# Tuning an antibody against a bacterial STAS domain

A histidine, able both to hydrogen-bond and to stack against rings, projects from a helix of our target, a STAS domain-containing protein from Streptosporangiales. It shares the site with leucines, a phenylalanine and several charged side chains. The binder is an antibody Fv. All structures here are computed, and every effect comes from comparing predicted interfaces, not from measurement.

Target sequence: MLVAERKDVPDFQRTWAVIALGGSLDEATVDQVEREIQQLGGAGARLIVDVSELHFLDDFGVDMLVLLAHHMHRQGGLMALTDRRGHMRQILGEAGLEGLLPLFGTVAEAMRGLEG

Starting antibody: VH: EVQLVESGGGLVQPGGSLRLSCAASGFTIRYAEMNWVRQAPGKGLEWVGEIEHVFDGFTTHYAESVKGRFTISRDDSKNSLYLQMNSLKTEDTAVYYCARFTEPPYYKKYGGYGFDPWGQGTTVTVSS VL: DIVMTQTPLSLSVTPGQPASISCKSSQSLLDSDGRNLLNWVLQKPGQSPQRLIYEASNRDSGVPDRFSGSGSGTDFTLKISRVEAEDVGVYYCMQTYTLTTFGQGTKLEIK

Predicted starting complex, target first:
């Protein structure tokens, strides 16, 4: 079961999308995140995926996050992960996402870091 | 571990139809752009078409030589890619390969842009 | 469509000698990230194609270091420093900048 919640965060001269994930990101639930992603704007979009409340991530979910990171870069955008609790760090590290994408503790930190 | 296996080739008469399948393992086809490439006997490689991944809306593109006759589709629940070939002509005789389009190496298991892996191919013969 | 032109189309080489294959594209393959979207693909006799070089100059996993790719924009070269018997096959350059197109192929044979 997945709870995916999109937040549009006004910031200066750019549009930010924050997708907060809770529960399980797996084959049965990835479509909810995909729908939110398909609604993102074009070139230059900024995406934060907050995994602080995510408790499970299977290979389907990992593959989706990998493709999403590539898609954002191809569109001239940026992507970061946030994990307030630090509990997903090992899984993200094994998937290579931590080495590819900036990982921050909070959404506010991610927004500042990506603007930097 | 990452593998593509084509099937469904055979002998068909001009004007006939045939559906090819490509079963993927070791990766999730929904999040990959997939391609069909063919090779006529004694000839070089010819791109047939592609189907893009979910974030690009599964959009398809085709070589001019097959537009309107061939349709690429996918069944994500079976992790499989399909090529429906209609109104077949003798010049469609070839070995048909499926191939995954890879993206820049954000992760070590994914190479840079290009086709990797390729399947082993399935043979289509269109003849009277 | 981007046209890919390979030269030579056939190459016969004494074992241990170098080989060089040229590939030219009808337009630049350099993307906005500075990547050359050019692959070299090898099809050995009786086998399916396999990737050899990606992004013009990067060897794929397991490819011997006697293979090297170079070039940028529209002009690309594949070199084999010392040809061995297992290198026989047909070499294709392949662009992925927009859609996909292949060169005509270069058949490598041993003298």
């Amino acid at each position: 079961m997945l709870v995916a919640e999109r937040k549009d965060v006004p910031d200066f001269q750019r549009t930010w999308a924050v997708i907060a994930l809770g529960g399980s990101l797996d084959e049965a639930t990835v479509d909810q995140v995909e729908r939110e992603i398909q609604q993102l704007g074009g070139a230059g979009a900024r995406l934060i995926v907050d995994v602080s409340e995510l408790h499970f991530l299977d290979d389907f979910g990992v593959d989706m996050l990998v493709l999403l990171a590539h898609h954002m870069h191809r569109q001239g955008g940026l992507m970061a992960l946030t994990d307030r609790r630090g509990h997903m760090r090992q899984i993200l590290g094994e998937a290579g996402l931590e080495g590819l994408l900036p990982l921050f503790g909070t959404v506010a930190e991610a927004m500042r870091g990506l603007e930097g | 571990e990452v593998q593509l296996v084509e099937s469904g080739g055979g002998l068909v008469q001009p004007g006939g139809s045939l559906r090819l399948s490509c079963a993927a393992s070791g990766f999730t086809i929904r999040y990959a752009e997939m391609n069909w490439v063919r090779q006529a006997p004694g000839k070089g490689l010819e791109w047939v078409g592609e189907i893009e991944h979910v974030f690009d809306g599964f959009t398809t593109h085709y070589a001019e030589s097959v537009k309107g006759r061939f349709t690429i589709s996918r069944d994500d629940s079976k992790n499989s890619l399909y090529l429906q070939m209609n109104s077949l002509k003798t010049e469609d005789t070839a070995v048909y390969y499926c191939a995954r389009f890879t993206e820049p190496p954000y992760y070590k298991k994914y190479g840079g842009y290009g086709f990797d892996p390729w399947g082993q191919g399935t043979t289509v013969t269109v003849s009277s | 469509d981007i046209v890919m032109t390979q030269t030579p189309l056939s190459l016969s080489v004494t074992p241990g000698q170098p080989a060089s294959i040229s590939c030219k594209s009808s337009q630049s393959l350099l993307d906005s990230d500075g990547r050359n979207l050019l692959n070299w693909v090898l099809q050995k006799p009786g086998q399916s194609p396999q990737r050899l070089i990606y992004e013009a100059s990067n060897r794929d996993s397991g490819v011997p270091d006697r293979f090297s790719g170079s070039g940028s924009g529209t002009d690309f070269t594949l070199k084999i420093s010392r040809v061995e018997a297992e290198d026989v096959g047909v070499y294709y350059c392949m662009q992925t900048y927009t859609l996909t197109t292949f060169g005509q192929g270069t058949k490598l044979e041993i003298k």

Numbering is sequential along each chain. Antibody residues are marked heavy or light, and the parent is the best design so far.

1. What does heavy Y31M + E103Y, in CDR-H1 and CDR-H3, do? Predicted binding is improved, and both mutations are carried forward. Heavy M31 gives up the tyrosine's hydrogen bond to target E34 and its contact with D63, but adds V30 while still touching E34, M64 and L67. A flexible, nonpolar chain plausibly suits this largely greasy patch. Heavy Y103 trades a hydrogen bond to target H70 for added contact with L67. The pose also shifts: heavy D56 gains a salt bridge to target R74, while heavy T28 and Y107 lose contacts. Neither mutation can take sole credit.

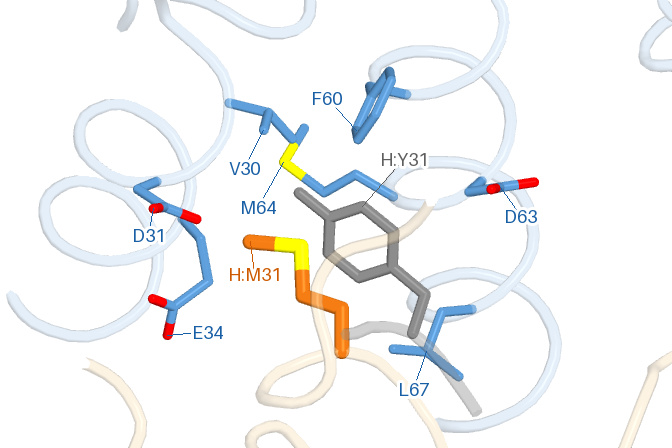
Heavy Y31M, with the old side chain in gray, the new one in orange, and target residues including V30, E34, M64 and L67 in blue. These views use one predicted model apiece and draw its polar contacts as dashes; the description keeps to bonds found in a majority of the models.

2. How does heavy D56N in CDR-H2 fare? Predicted affinity decreases, so the parent stays. The aspartate hydrogen-bonds to target H71 and pairs with R74. Asparagine lacks the charge for that salt bridge, a likely cause, although the variant cannot be placed reliably enough to check.

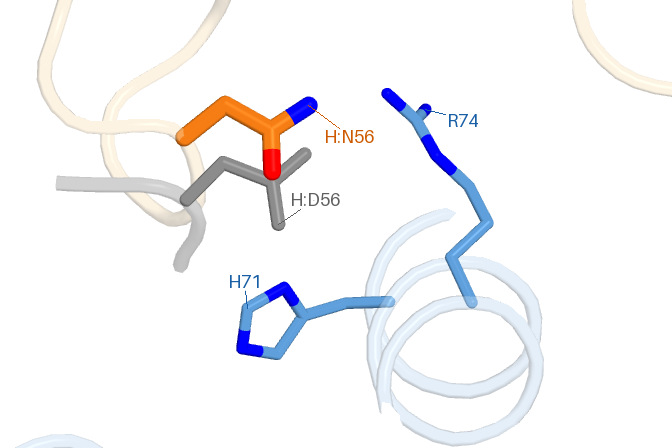
Heavy D56N beside target H71 and R74.

3. What follows from heavy T28R in CDR-H1? It is predicted to boost binding greatly and joins the parent. Threonine only grazes target D31 and F60. Arginine lies against both, forms salt bridges with target E27 and D31, and hydrogen-bonds to the E27 backbone. Its length and positive charge appear well matched to this acidic edge.

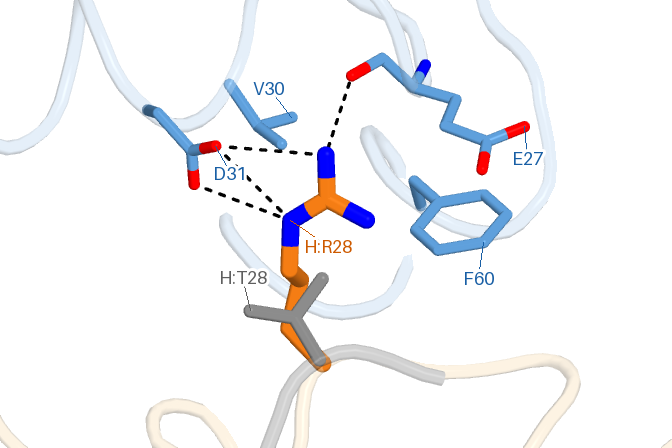
Heavy T28R with target E27, V30, D31 and F60.

4. What about heavy Y103Q + light L37Y, the latter in CDR-L1? The pair is disfavored by the calculation and dropped. Glutamine keeps the tyrosine's contact with target H70 but not L67, and heavy F55 loses touch with target M64. Light position 37 has no consistent contact in either form, though an indirect effect remains possible.

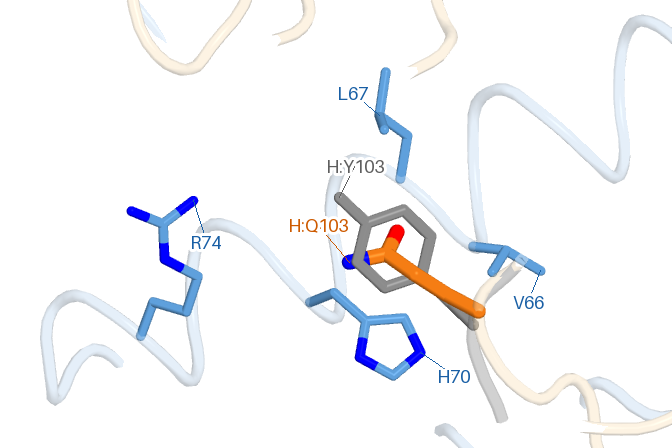
Heavy Y103Q near target V66, L67, H70 and R74.

5. What happens with heavy Y106F in CDR-H3? Predicted binding is essentially unchanged, and the parent is retained. Tyrosine hydrogen-bonds to target D63 and rests on V66, whereas phenylalanine settles against target G96 and G99. The hydroxyl seems dispensable here, perhaps because the ring finds another resting place.

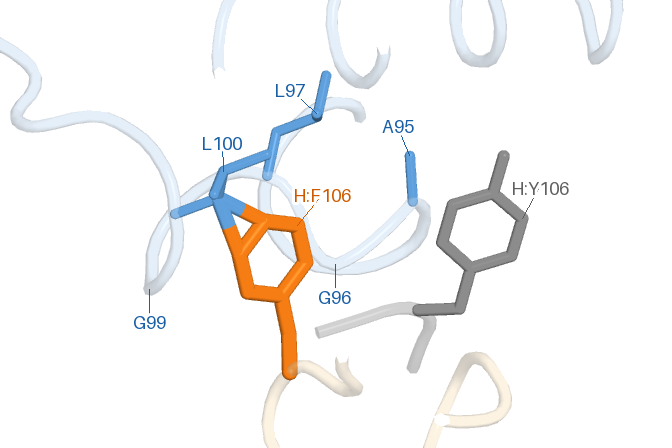
Heavy Y106F near target G96, G99 and L100, with the old binder laid onto the new pose.

6. Where does heavy Y103E, a return to the starting residue, lead? Predicted affinity increases, making this the new parent. Glutamate merely brushes target L67 and H70, where the tyrosine nestles, so the gain may arise elsewhere. Heavy R28 leaves target E27 and reaches V30, heavy R30 meets target D31 while nearing the like-charged R35, and heavy F55 loses target M64. The reversal suggests that heavy Y31M drives the gain in step 1, though the background now differs.

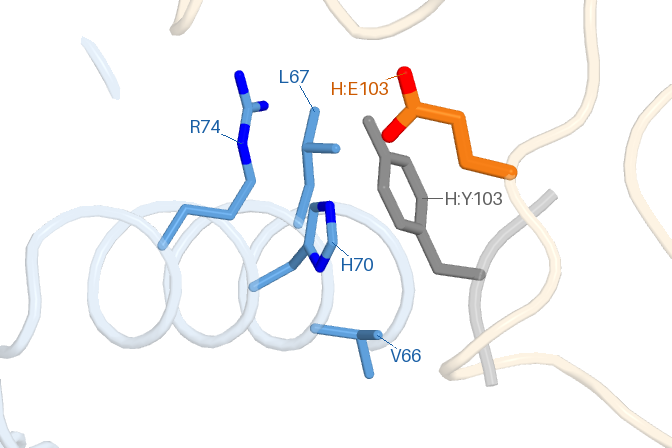
Heavy Y103E near target V66, L67, H70 and R74.

7. How does heavy K109N + light D60A, in CDR-H3 and CDR-L2, compare? Predicted binding is sharply reduced, and neither is kept. Neither position holds a lasting contact before or after. Heavy R28 swings from target V30 back to E27, and heavy R30 leaves target D31. Removing the charges may disturb the antibody's loops, but the contacts do not establish a cause.

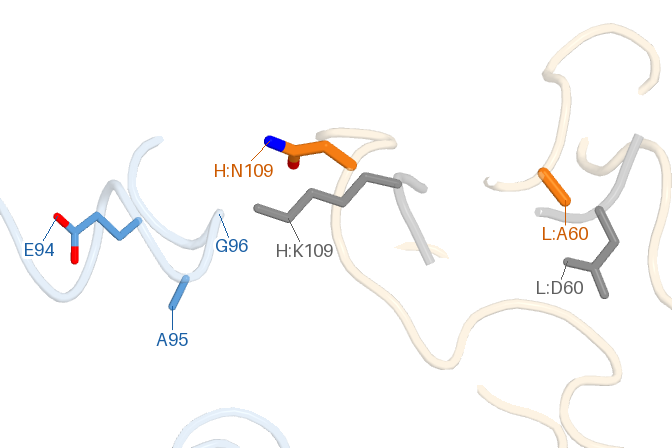
Heavy K109N + light D60A with target E94, A95 and G96.

8. What is the effect of heavy Y106N? It is predicted to be very harmful and is discarded. In this parent, the tyrosine hydrogen-bonds to target H70 and lies against H70 and L100. Asparagine moves to target G96 and G99, while heavy R28 and R30 shift as in step 7. Phenylalanine makes the same move without penalty in an earlier parent, so the aromatic ring is probably what matters.

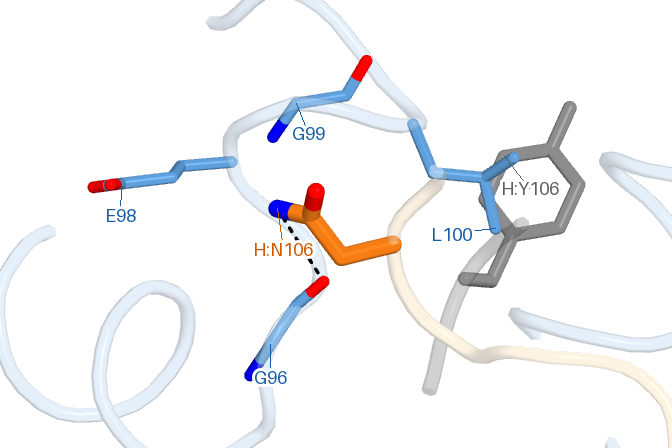
Heavy Y106N near target G96, G99 and L100, with the old binder laid onto the new pose.

9. What does heavy T102L in CDR-H3 bring? The calculation strongly disfavors it, so threonine stays. Neither side chain engages the target steadily, yet heavy R28 and R30 again rearrange as in step 7. A small polar residue may help shape the loop, but direct contacts cannot explain the loss.

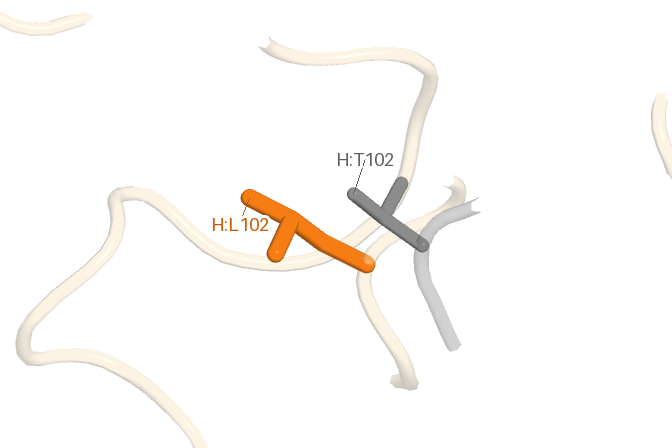
Heavy T102L, with no target residue close enough to be drawn.

10. And heavy K109P + light T98S, the latter in CDR-L3? Together they are predicted to diminish binding and are set aside. Both positions remain without stable target contacts. Heavy E103 gains contact with target H70, and heavy P105 with target L100, which does not account for a decline. Proline might restrict the loop, but its effect is not isolated.

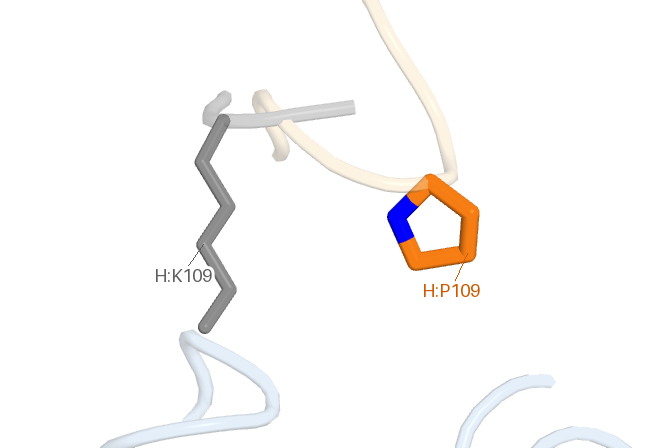
Heavy K109P, with the old binder laid onto the new pose and no target residue near enough to draw.

11. What comes of heavy E103D? Predicted binding is reduced, and glutamate remains. The shorter aspartate hydrogen-bonds to target H70, which glutamate only skims, and heavy P105 also meets that histidine. These additions leave the loss unexplained, a reminder that extra contacts need not improve a modelled interface.

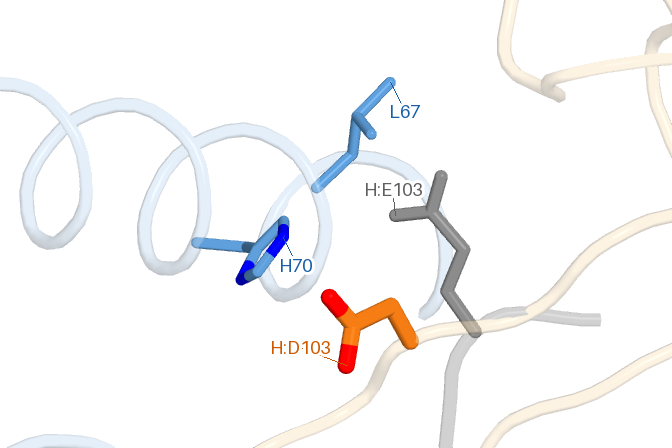
Heavy E103D beside target L67 and H70.

12. How does the design respond to heavy R28N + Y106L? Predicted affinity decreases steeply, and the parent stands. The pair removes both the arginine that bridges to target D31 and the ring lying on target H70 and L100. No dependable pose emerges, so the blame cannot be divided.

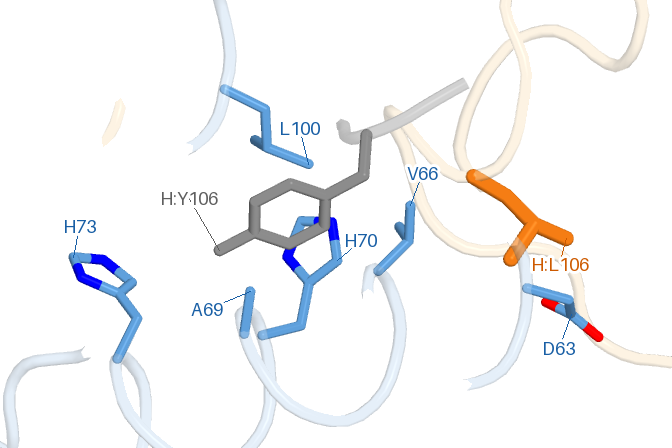
Heavy Y106L with target D63, V66, H70 and L100.

13. What does the calculation make of heavy Y110M in CDR-H3? The mutation is strongly disfavored and is not kept. Neither residue maintains a target contact here, and the only contact lost is between heavy F55 and target Q38. The tyrosine may support the loop from within, though that is conjecture.

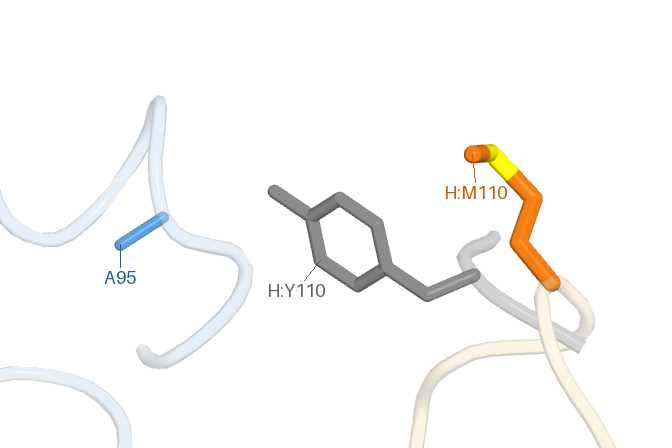
Heavy Y110M with target A95.

14. What results from heavy F27V + F55S, in CDR-H1 and CDR-H2? Predicted binding is greatly reduced, so both are rejected. Heavy F27 hardly reaches target F60, but heavy F55 sits among target E34, Q38, L67, L68 and H71. Small, polar serine is unlikely to fill that space. Still, the variant's pose is uncertain, and either mutation could be responsible.

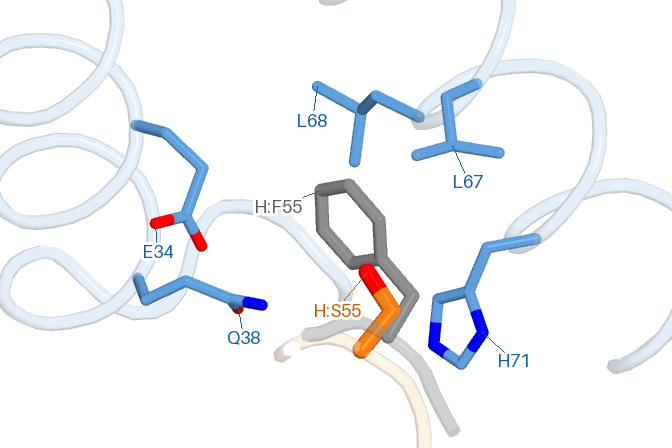
Heavy F55S among target E34, Q38, L67, L68 and H71, with the variant laid onto the parent's pose.

15. How does heavy F27R behave? It is predicted to diminish binding severely and is dropped. The model finds no trustworthy placement for the variant. Since phenylalanine makes only glancing contact with target F60, its likelier job is to brace CDR-H1, a task for which a charged chain would be poorly suited.

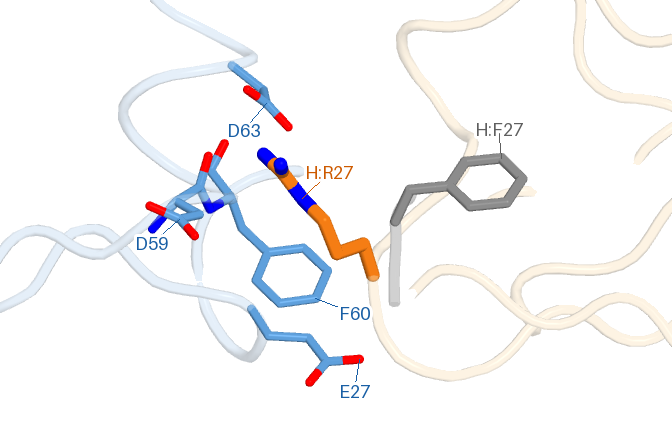
Heavy F27R near target E27, D59, F60 and D63, with the variant laid onto the parent's pose.

16. What does heavy R28Q do? Predicted affinity decreases markedly, and arginine stays. Glutamine still touches target F60 but loses V30 and the salt bridge to D31. Heavy R30 also leaves target D31, and new contacts from heavy F55 and E103 do not compensate. With threonine and glutamine both far behind arginine, a long, positive side chain appears to be the preference.

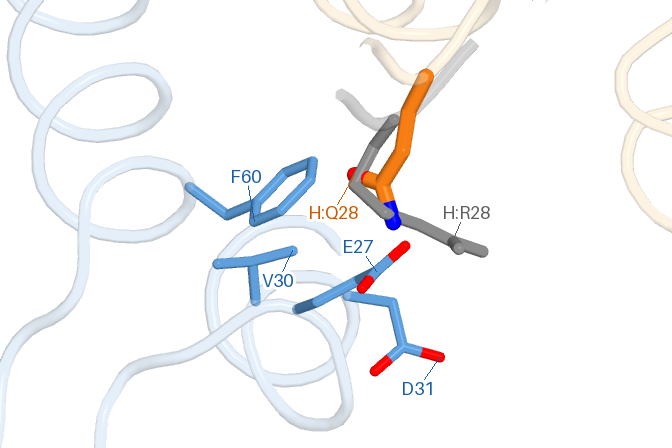
Heavy R28Q with target E27, V30, D31 and F60.

The best design is the parent from step 6, which differs from the start by heavy T28R + Y31M. Its predicted binding is greatly improved over the start, and its interface is modelled with confidence.

Final sequence: VH: EVQLVESGGGLVQPGGSLRLSCAASGFRIRMAEMNWVRQAPGKGLEWVGEIEHVFDGFTTHYAESVKGRFTISRDDSKNSLYLQMNSLKTEDTAVYYCARFTEPPYYKKYGGYGFDPWGQGTTVTVSS VL: DIVMTQTPLSLSVTPGQPASISCKSSQSLLDSDGRNLLNWVLQKPGQSPQRLIYEASNRDSGVPDRFSGSGSGTDFTLKISRVEAEDVGVYYCMQTYTLTTFGQGTKLEIK

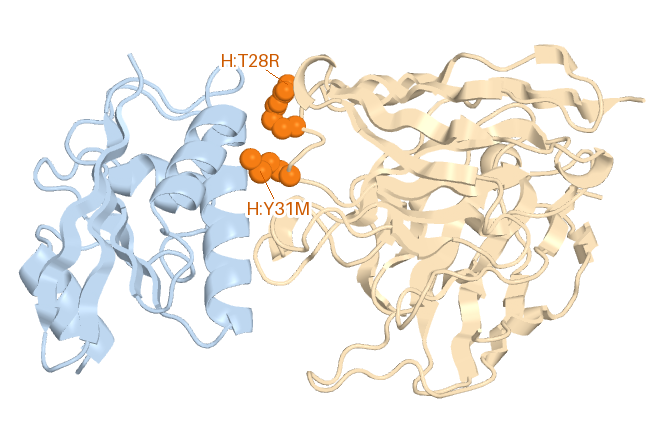
The whole final complex, with the target in pale blue, the binder in pale orange, and heavy T28R + Y31M as orange spheres.

So what does this target want? The predictions favor a heavy-chain interface with a nonpolar center and a charged rim. At the center, flexible heavy M31 and aromatic heavy F55 cover the patch around target M64, L67 and L68, although neither position is varied alone. At the rim, the model prefers arginine at heavy 28, facing target D31, and an acid at heavy 56, facing target R74. Heavy R30 and framework D76 add untested salt bridges to target E34 and R35, respectively.

In CDR-H3, the predictions favor an aromatic ring at heavy 106, near target H70 and L100, and glutamate over tyrosine or aspartate at heavy 103. Heavy Y107, never mutated, meets target D63 and V66. The calculation argues against neutralizing heavy R28 or D56. It also urges caution with heavy F27, T102 and Y110, where the replacements tried are predicted to be very harmful despite little or no contact with the target.